# Designing a minibinder against carboxymuconolactone decarboxylase

How does a small protein grip a surface that is both oily and charged? This site on carboxymuconolactone decarboxylase from Deinococci mixes nonpolar side chains with acids, bases and a loop's polar backbone. A binder must cover the oily parts while offering partners to the polar groups it buries. All structures and binding outcomes here are computed, not measured.

Target sequence: MSIRKAIWGDNFEAIEQNLGEVDPDLYAYIRDFAYEEVLARPGLDLKTRELLAITSLIALGAPKEIATHLEGALRNGATEQEVRETIIQSALFVGFPNALAAMKTFRALLRKEGRASSRERG

Starting binder, 85 residues: MKIFLPDDTKEQRKQKIRINGEYSMAFGYFRNLAAHGKLTREQLAEAEALVAELDRVAGDDPFLQRKRRKYRGYLAGLRAALAAQ

Here is the predicted structure of the unmutated complex.
Amino acid sequence: MSIRKAIWGDNFEAIEQNLGEVDPDLYAYIRDFAYEEVLARPGLDLKTRELLAITSLIALGAPKEIATHLEGALRNGATEQEVRETIIQSALFVGFPNALAAMKTFRALLRKEGRASSRERG
Amino acid sequence: MKIFLPDDTKEQRKQKIRINGEYSMAFGYFRNLAAHGKLTREQLAEAEALVAELDRVAGDDPFLQRKRRKYRGYLAGLRAALAAQ
């Protein structure tokens, strides 16, 4: 099993192949910069970088990418509450429609994985 | 520095795209984990397997050889970081 499937799931290969066919030079620059130059930097851990990615993608209105990074944040040790707080905090700058859309995506992710909580209980 | 050569087949292009994406992501994550003292032996073994694949498939391809040289350097760094944990 490739490490990609363990980290990003089955859609990763199709996404990467499509991007590489659009413009292979730009694709290579993006991946080298994003992963090898930025993600690898020691100043922030993977959890923090995923939470920052979530806020940036909410601001861009990019819902397809948000689910990936919500999953990534949880995988890298963010709690459900930390993700909720990140989405709530983002509303101060991006407004309620985009923050609500992200929260709906997060709740759907939690139900799919059996993590949804009954908030009426507390 | 072009990923594709004019004579690359469709299958060769697919392989280069996969290597570019998969290896960049893997080594970005592993290098961050190593910098924070969180690299595991299993993750190092995965990095070693990726470099071994690249050693096998790079041939004379200039893009793959450039990637091979870079990732061999990253792998040496991961080994040192794990040993220091």
């Amino acid at each position: 099993m490739s490490i990609r499937k363990a980290i990003w799931g089955d859609n990763f290969e199709a996404i990467e192949q499509n991007l590489g066919e659009v413009d292979p030079d730009l694709y290579a620059y993006i991946r080298d910069f994003a992963y090898e130059e930025v993600l690898a930097r020691p100043g922030l851990d993977l959890k923090t970088r995923e939470l920052l990615a979530i806020t940036s993608l909410i601001a861009l209105g990019a819902p397809k990418e948000i689910a990936t990074h919500l999953e990534g944040a949880l995988r890298n040790g963010a709690t459900e509450q930390e993700v909720r707080e990140t989405i709530i905090q983002s509303a101060l700058f991006v407004g309620f429609p985009n923050a609500l859309a992200a929260m709906k995506t997060f709740r759907a992710l939690l139900r799919k994985e059996g993590r949804a909580s009954s908030r009426e209980r507390g | 520095m072009k990923i594709f050569l004019p004579d690359d087949t469709k299958e060769q292009r697919k392989q280069k795209i996969r290597i570019n994406g998969e290896y960049s992501m893997a080594f970005g994550y592993f290098r961050n984990l190593a910098a924070h003292g969180k690299l595991t032996r299993e993750q190092l073994a995965e990095a070693e397997a990726l470099v071994a694949e690249l050693d096998r498939v790079a041939g004379d391809d200039p893009f793959l050889q450039r990637k091979r040289r870079k990732y061999r350097g990253y792998l040496a760094g991961l080994r040192a970081a794990l040993a220091a944990q």

The binder lays its first helix across the site, flanked by its opening loop and its second and third helices. Each trial changes the best design so far and is compared with it.

## Trial 1: Y29K+N32H

What do lysine and histidine do in the first helix?

Result: The predicted effect is strongly negative. Binder Tyr29 originally rests on target Leu39 and Leu46 and hydrogen-bonds to Glu50, while binder Asn32 bonds to the target backbone at Leu39, Arg41 and Leu44. The variant has no reliable placement, and either loss could be responsible.

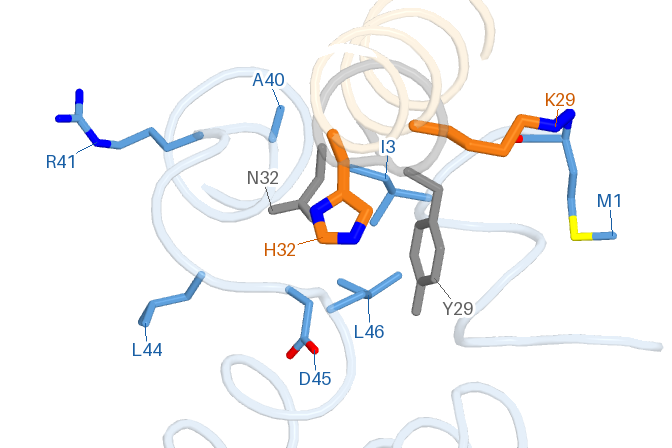
N32H and Y29K near target Ala40, Arg41, Leu44 and Leu46, with old side chains gray, new ones orange and target residues blue. In every panel, a dashed line is a polar contact in that particular model; only those that persist from model to model count as bonds in the text.

## Trial 2: Y29H+A35L

Can a smaller ring and a longer aliphatic side chain serve?

Result: The pair comes out far behind in the prediction, with no settled arrangement. Histidine may fall short of target Glu50, and leucine may crowd target Pro42, which binder Ala35 touches.

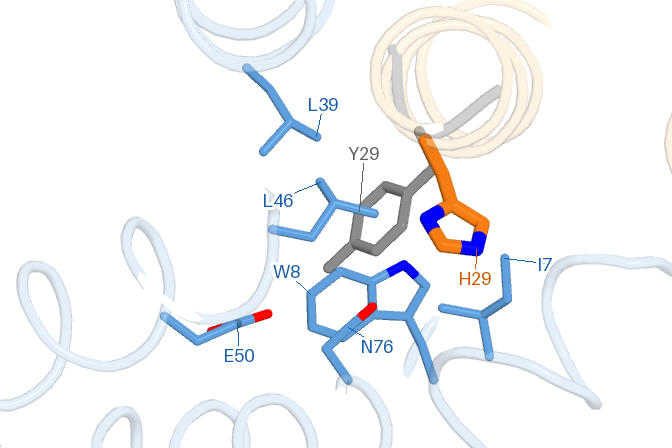
Y29H overlaid on the earlier pose, near target Leu39, Leu46 and Glu50.

## Trial 3: E22K+K67R

What if one charge reverses and another changes shape?

Result: The calculation strongly disfavors this, leaving the binding geometry uncertain. Binder Glu22 pairs with target Arg4, which lysine could repel. Binder Lys67 pairs with target Asp32 and Glu36, and arginine keeps that charge but may fit differently.

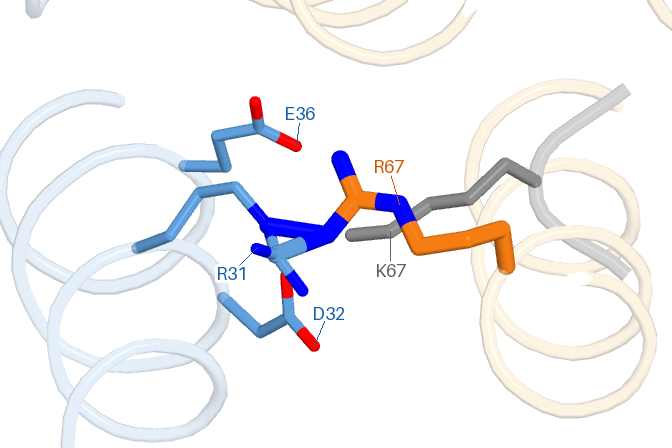
K67R beside target Arg31, Asp32 and Glu36.

## Trial 4: K14F+M25Q

Can the first helix take a new ring and a new amide?

Result: It is much less likely to bind, by the model, and finds no dependable position. Binder Met25 nestles against target Ile7, Trp8, Phe12 and Tyr35, probably poor company for polar glutamine. The other change disturbs binder Lys14, a contact for target Gln17.

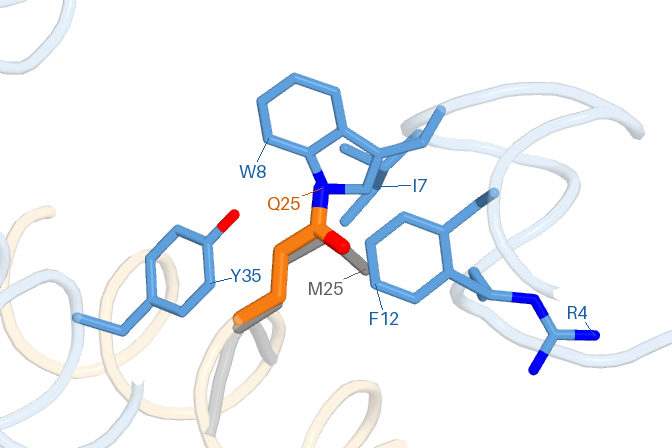
M25Q overlaid on the earlier pose, among target Ile7, Trp8, Phe12 and Tyr35.

## Trial 5: Y29M+E46K

How do methionine in the first helix and lysine in the second fare?

Result: The design is inferior by the score. Binder Met29 keeps target Leu46 but loses Leu39 and the Glu50 hydrogen bond. Binder residues 26, 30 and 46 all release target Ile3, although Ala26 picks up target Trp8. Either set of losses could matter.

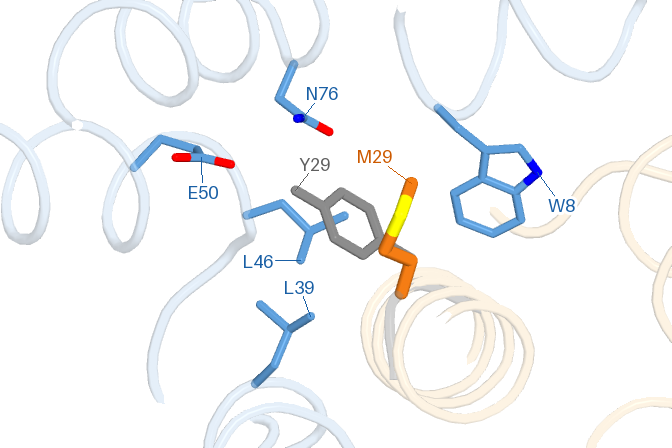
Y29M near target Leu39, Leu46 and Glu50.

## Trial 6: A26M+K67T

What happens when an alanine grows and a lysine shrinks?

Result: The prediction puts this far behind and cannot place it securely. Methionine may overfill binder Ala26's space beside target Ile3, while threonine cannot make binder Lys67's salt bridges.

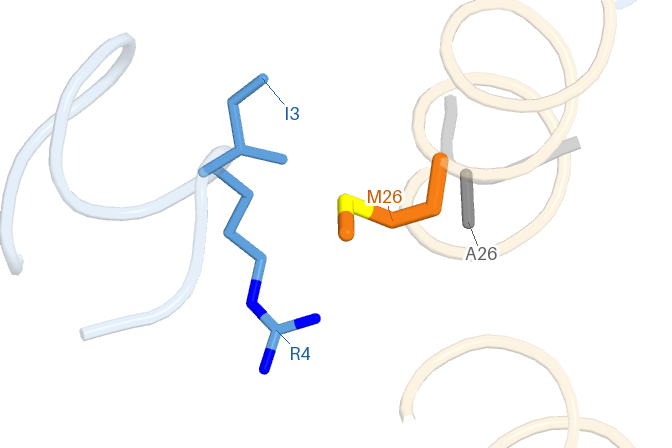
A26M beside target Ile3 and Arg4.

## Trial 7: A26L+K70Y

Are leucine and tyrosine suited to the first and third helices?

Result: They are heavily disfavored by the calculation, and no clear docking emerges. Binder position 26 again gains bulk, and tyrosine removes the charge that pairs binder Lys70 with target Asp32 and Glu36.

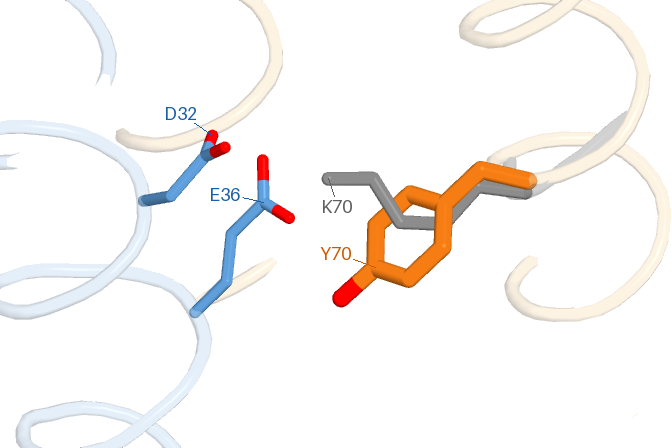
K70Y overlaid on the earlier pose, near target Asp32 and Glu36.

## Trial 8: E22M+R31K

What follows from removing an acid and exchanging one base for another?

Result: The predicted effect is about neutral, so neither change is kept. Binder Met22 lies against target Arg4 in place of the salt bridge. Binder Lys31 keeps target Ala40 but drops the bond to Glu36's backbone, and binder Lys67 also loses target Glu36. These polar links appear dispensable here.

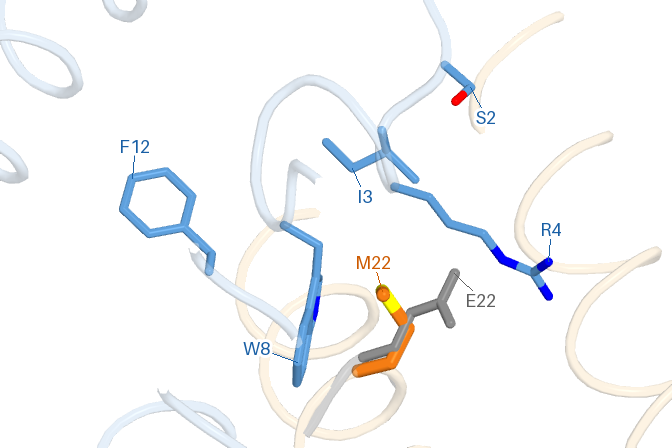
E22M near target Arg4, Trp8 and Phe12.

## Trial 9: I3M+F4M

How do two methionines behave in the opening loop?

Result: The design is superior by the score, and both changes carry forward. Both binder residues still touch target Pro24, and Met3 keeps target Ala28 while adding a backbone hydrogen bond to target Asp25. Flexible side chains may let the loop settle. Elsewhere, binder Ser24 loses its bond to target Glu36, and binder Ala26 leaves target Ile3.

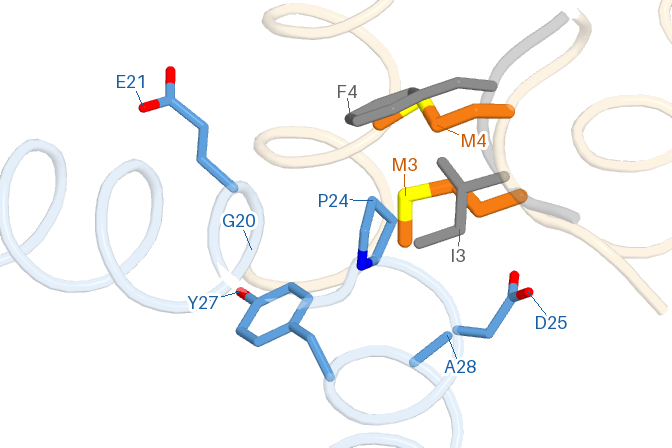
I3M and F4M near target Pro24, Asp25 and Ala28.

## Trial 10: I17P+G28A

Does the first helix accept a proline and an extra methyl group?

Result: Binding is far less likely, by the model, with no trustworthy complex. Binder Ile17 covers target Gln17, Gly20, Glu21 and Tyr27, and proline may distort its helix. Binder Gly28 only grazes target Tyr35, Leu39 and Ala40, but may lack room to grow.

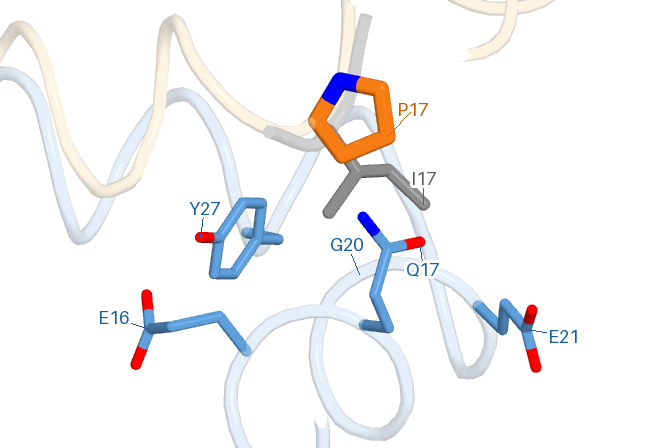
I17P overlaid on the earlier pose, near target Gln17, Gly20, Glu21 and Tyr27.

## Trial 11: M4E+Y29R

What about an acid in the loop and a base in the first helix?

Result: The predicted effect is sharply negative, and the placement is unresolved. Both changes put charge against nonpolar surface: target Pro24 for binder position 4, and target Leu39 and Leu46 for position 29. Arginine might pair with target Glu50, but cannot imitate a phenyl ring.

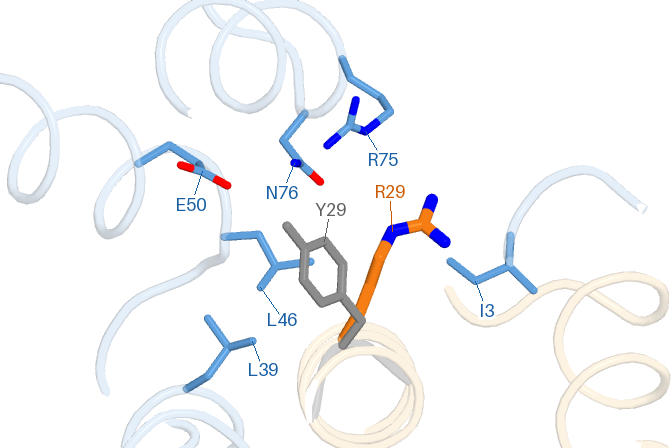
Y29R overlaid on the earlier pose, near target Leu39, Leu46 and Glu50.

## Trial 12: H36A+E42Q

What comes of trimming a histidine and neutralizing an acid?

Result: This is far inferior by the score and lacks a convincing fit. Binder His36 bonds to target Pro42's backbone and touches Asp45, whereas binder Glu42 merely brushes target Ser2. The histidine therefore seems the costlier loss.

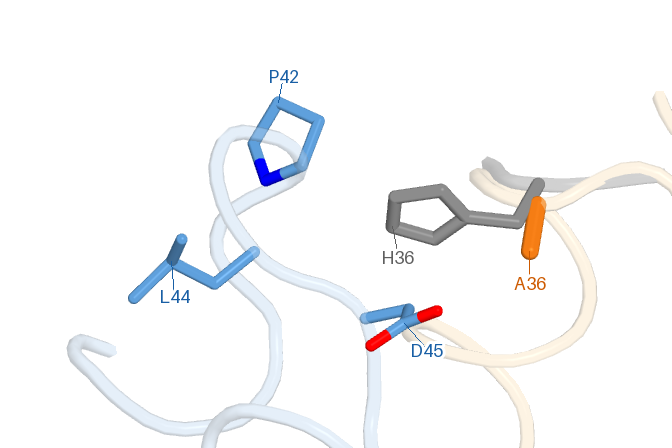
H36A overlaid on the earlier pose, near target Pro42, Leu44 and Asp45.

## Trial 13: E42D+K70F

How do a shorter acid and a new aromatic ring compare?

Result: They fall far behind in the prediction, without a well-defined complex. Binder Glu42 hardly meets the target, so suspicion falls on phenylalanine, which cannot replace binder Lys70's salt bridges.

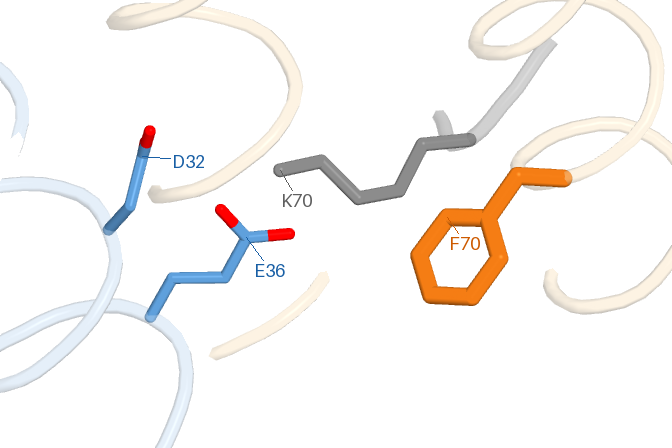
K70F beside target Asp32 and Glu36.

## Trial 14: G21A+E46R

Can a glycine become alanine while a second-helix charge reverses?

Result: The calculation weighs heavily against it and yields no firm orientation. Binder Gly21 skims target Trp8, Glu16 and Tyr27, where a methyl may intrude. Binder Glu46 hydrogen-bonds to target Ser2 and Ile3's backbone, and arginine would bring positive charge near target Arg4.

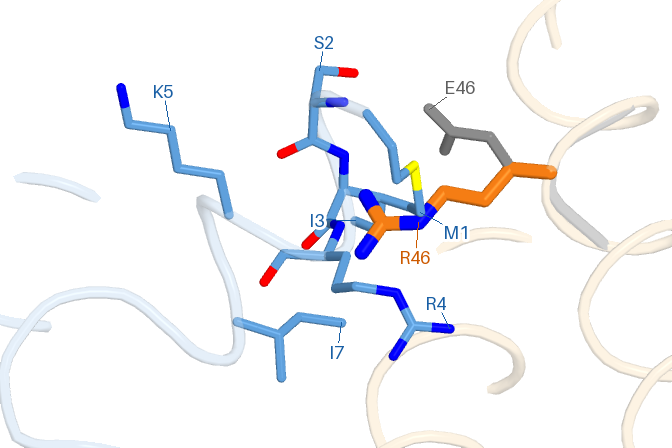
E46R overlaid on the earlier pose, near target Ser2, Ile3 and Arg4.

## Trial 15: R13K+I17L

Do two conservative changes matter?

Result: The variant is less likely to bind, by the model. Binder Leu17 keeps target Gly20 and Tyr27 but loses Gln17 and Glu21, suggesting that isoleucine's shape fits better. Binder Lys13 gives up a faint touch on target Pro24, and binder Glu22 shifts from target Trp8 to Phe12.

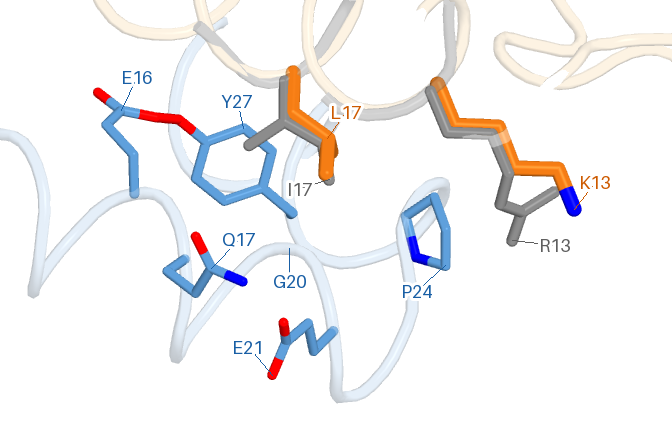
I17L and R13K near target Gln17, Gly20, Glu21, Pro24 and Tyr27.

## Trial 16: M25E+Q43D

What do two added acids bring?

Result: A large negative effect is predicted, with the binder's position in doubt. Binder Gln43 has no lasting target contact. The likelier cost is burying a charge where binder Met25 meets target Ile7, Phe12 and Tyr35.

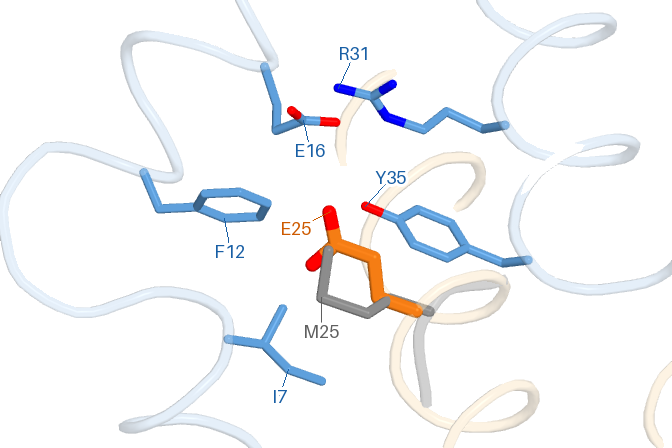
M25E overlaid on the earlier pose, near target Ile7, Phe12 and Tyr35.

## Trial 17: R18V+S24R

What if the first helix loses one arginine and gains another?

Result: The design is strongly disfavored by the calculation. Binder Val18 removes a like charge near target Arg4 but makes no stable contact. Binder Arg24 pairs with target Asp32, in a different pose. Arginine may be too large for binder Ser24's place against target Arg31, Tyr35 and Glu36.

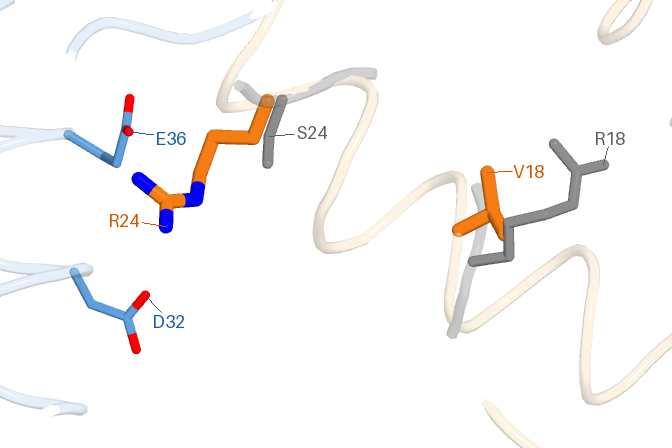
S24R and R18V, with the old binder overlaid on the new pose, near target Asp32 and Glu36.

## Trial 18: N20T+E46L

How do threonine in the first helix and leucine in the second fare?

Result: They come out ahead in the prediction, and both are kept. Binder Thr20 retains target Tyr27 and Ala28. Binder Leu46 trades hydrogen bonds for nonpolar contact with target Trp8, keeping Ile3, which plausibly helps. The binder's Arg18 gains target Glu13, and its Gly21 and Glu22 gain backbone bonds to target Tyr27 and Trp8. Binder Phe30 loses target Ile3, and binder Lys67 loses target Glu36.

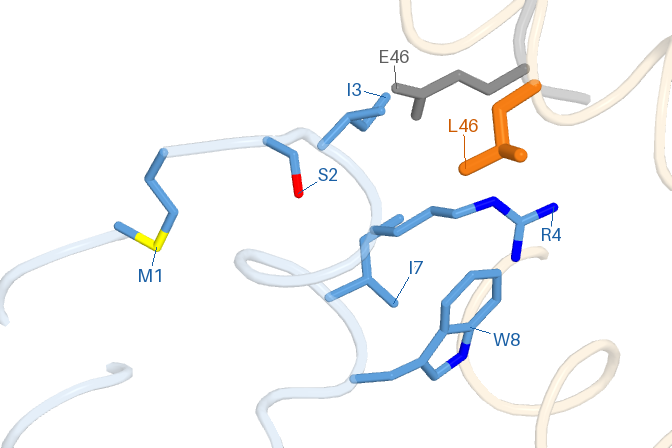
E46L near target Ile3, Ile7 and Trp8.

## The final design

The overall best combines I3M+F4M with N20T+E46L. It is far superior to the start by the score, and its predicted interface is confident.

Final sequence: MKMMLPDDTKEQRKQKIRITGEYSMAFGYFRNLAAHGKLTREQLALAEALVAELDRVAGDDPFLQRKRRKYRGYLAGLRAALAAQ

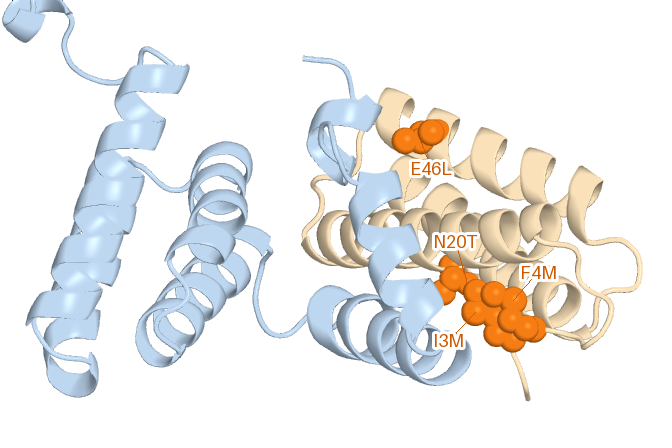
The whole final complex, with the target pale blue, the binder pale orange and changed side chains as orange spheres.

So what does this target want? Because the changes come in pairs, the lessons for single positions are inferences.

The predictions favor nonpolar binder side chains on the oily patches: Met25 and Leu46 around target Trp8, Met3 and Met4 on target Pro24, and Ile17 and Thr20 by target Tyr27. They favor binder Tyr29, whose ring and hydroxyl serve target leucines and Glu50 together. Binder Asn32 and His36 supply hydrogen bonds to the target's loop backbone, while binder Lys67 and Lys70 supply positive charge for target Asp32 and, through Lys70, Glu36.

On the binder, the predictions argue against polar side chains at position 25, bases at 46, replacing Tyr29 or Lys70, proline at 17, and added bulk at 21, 24, 26 and 28.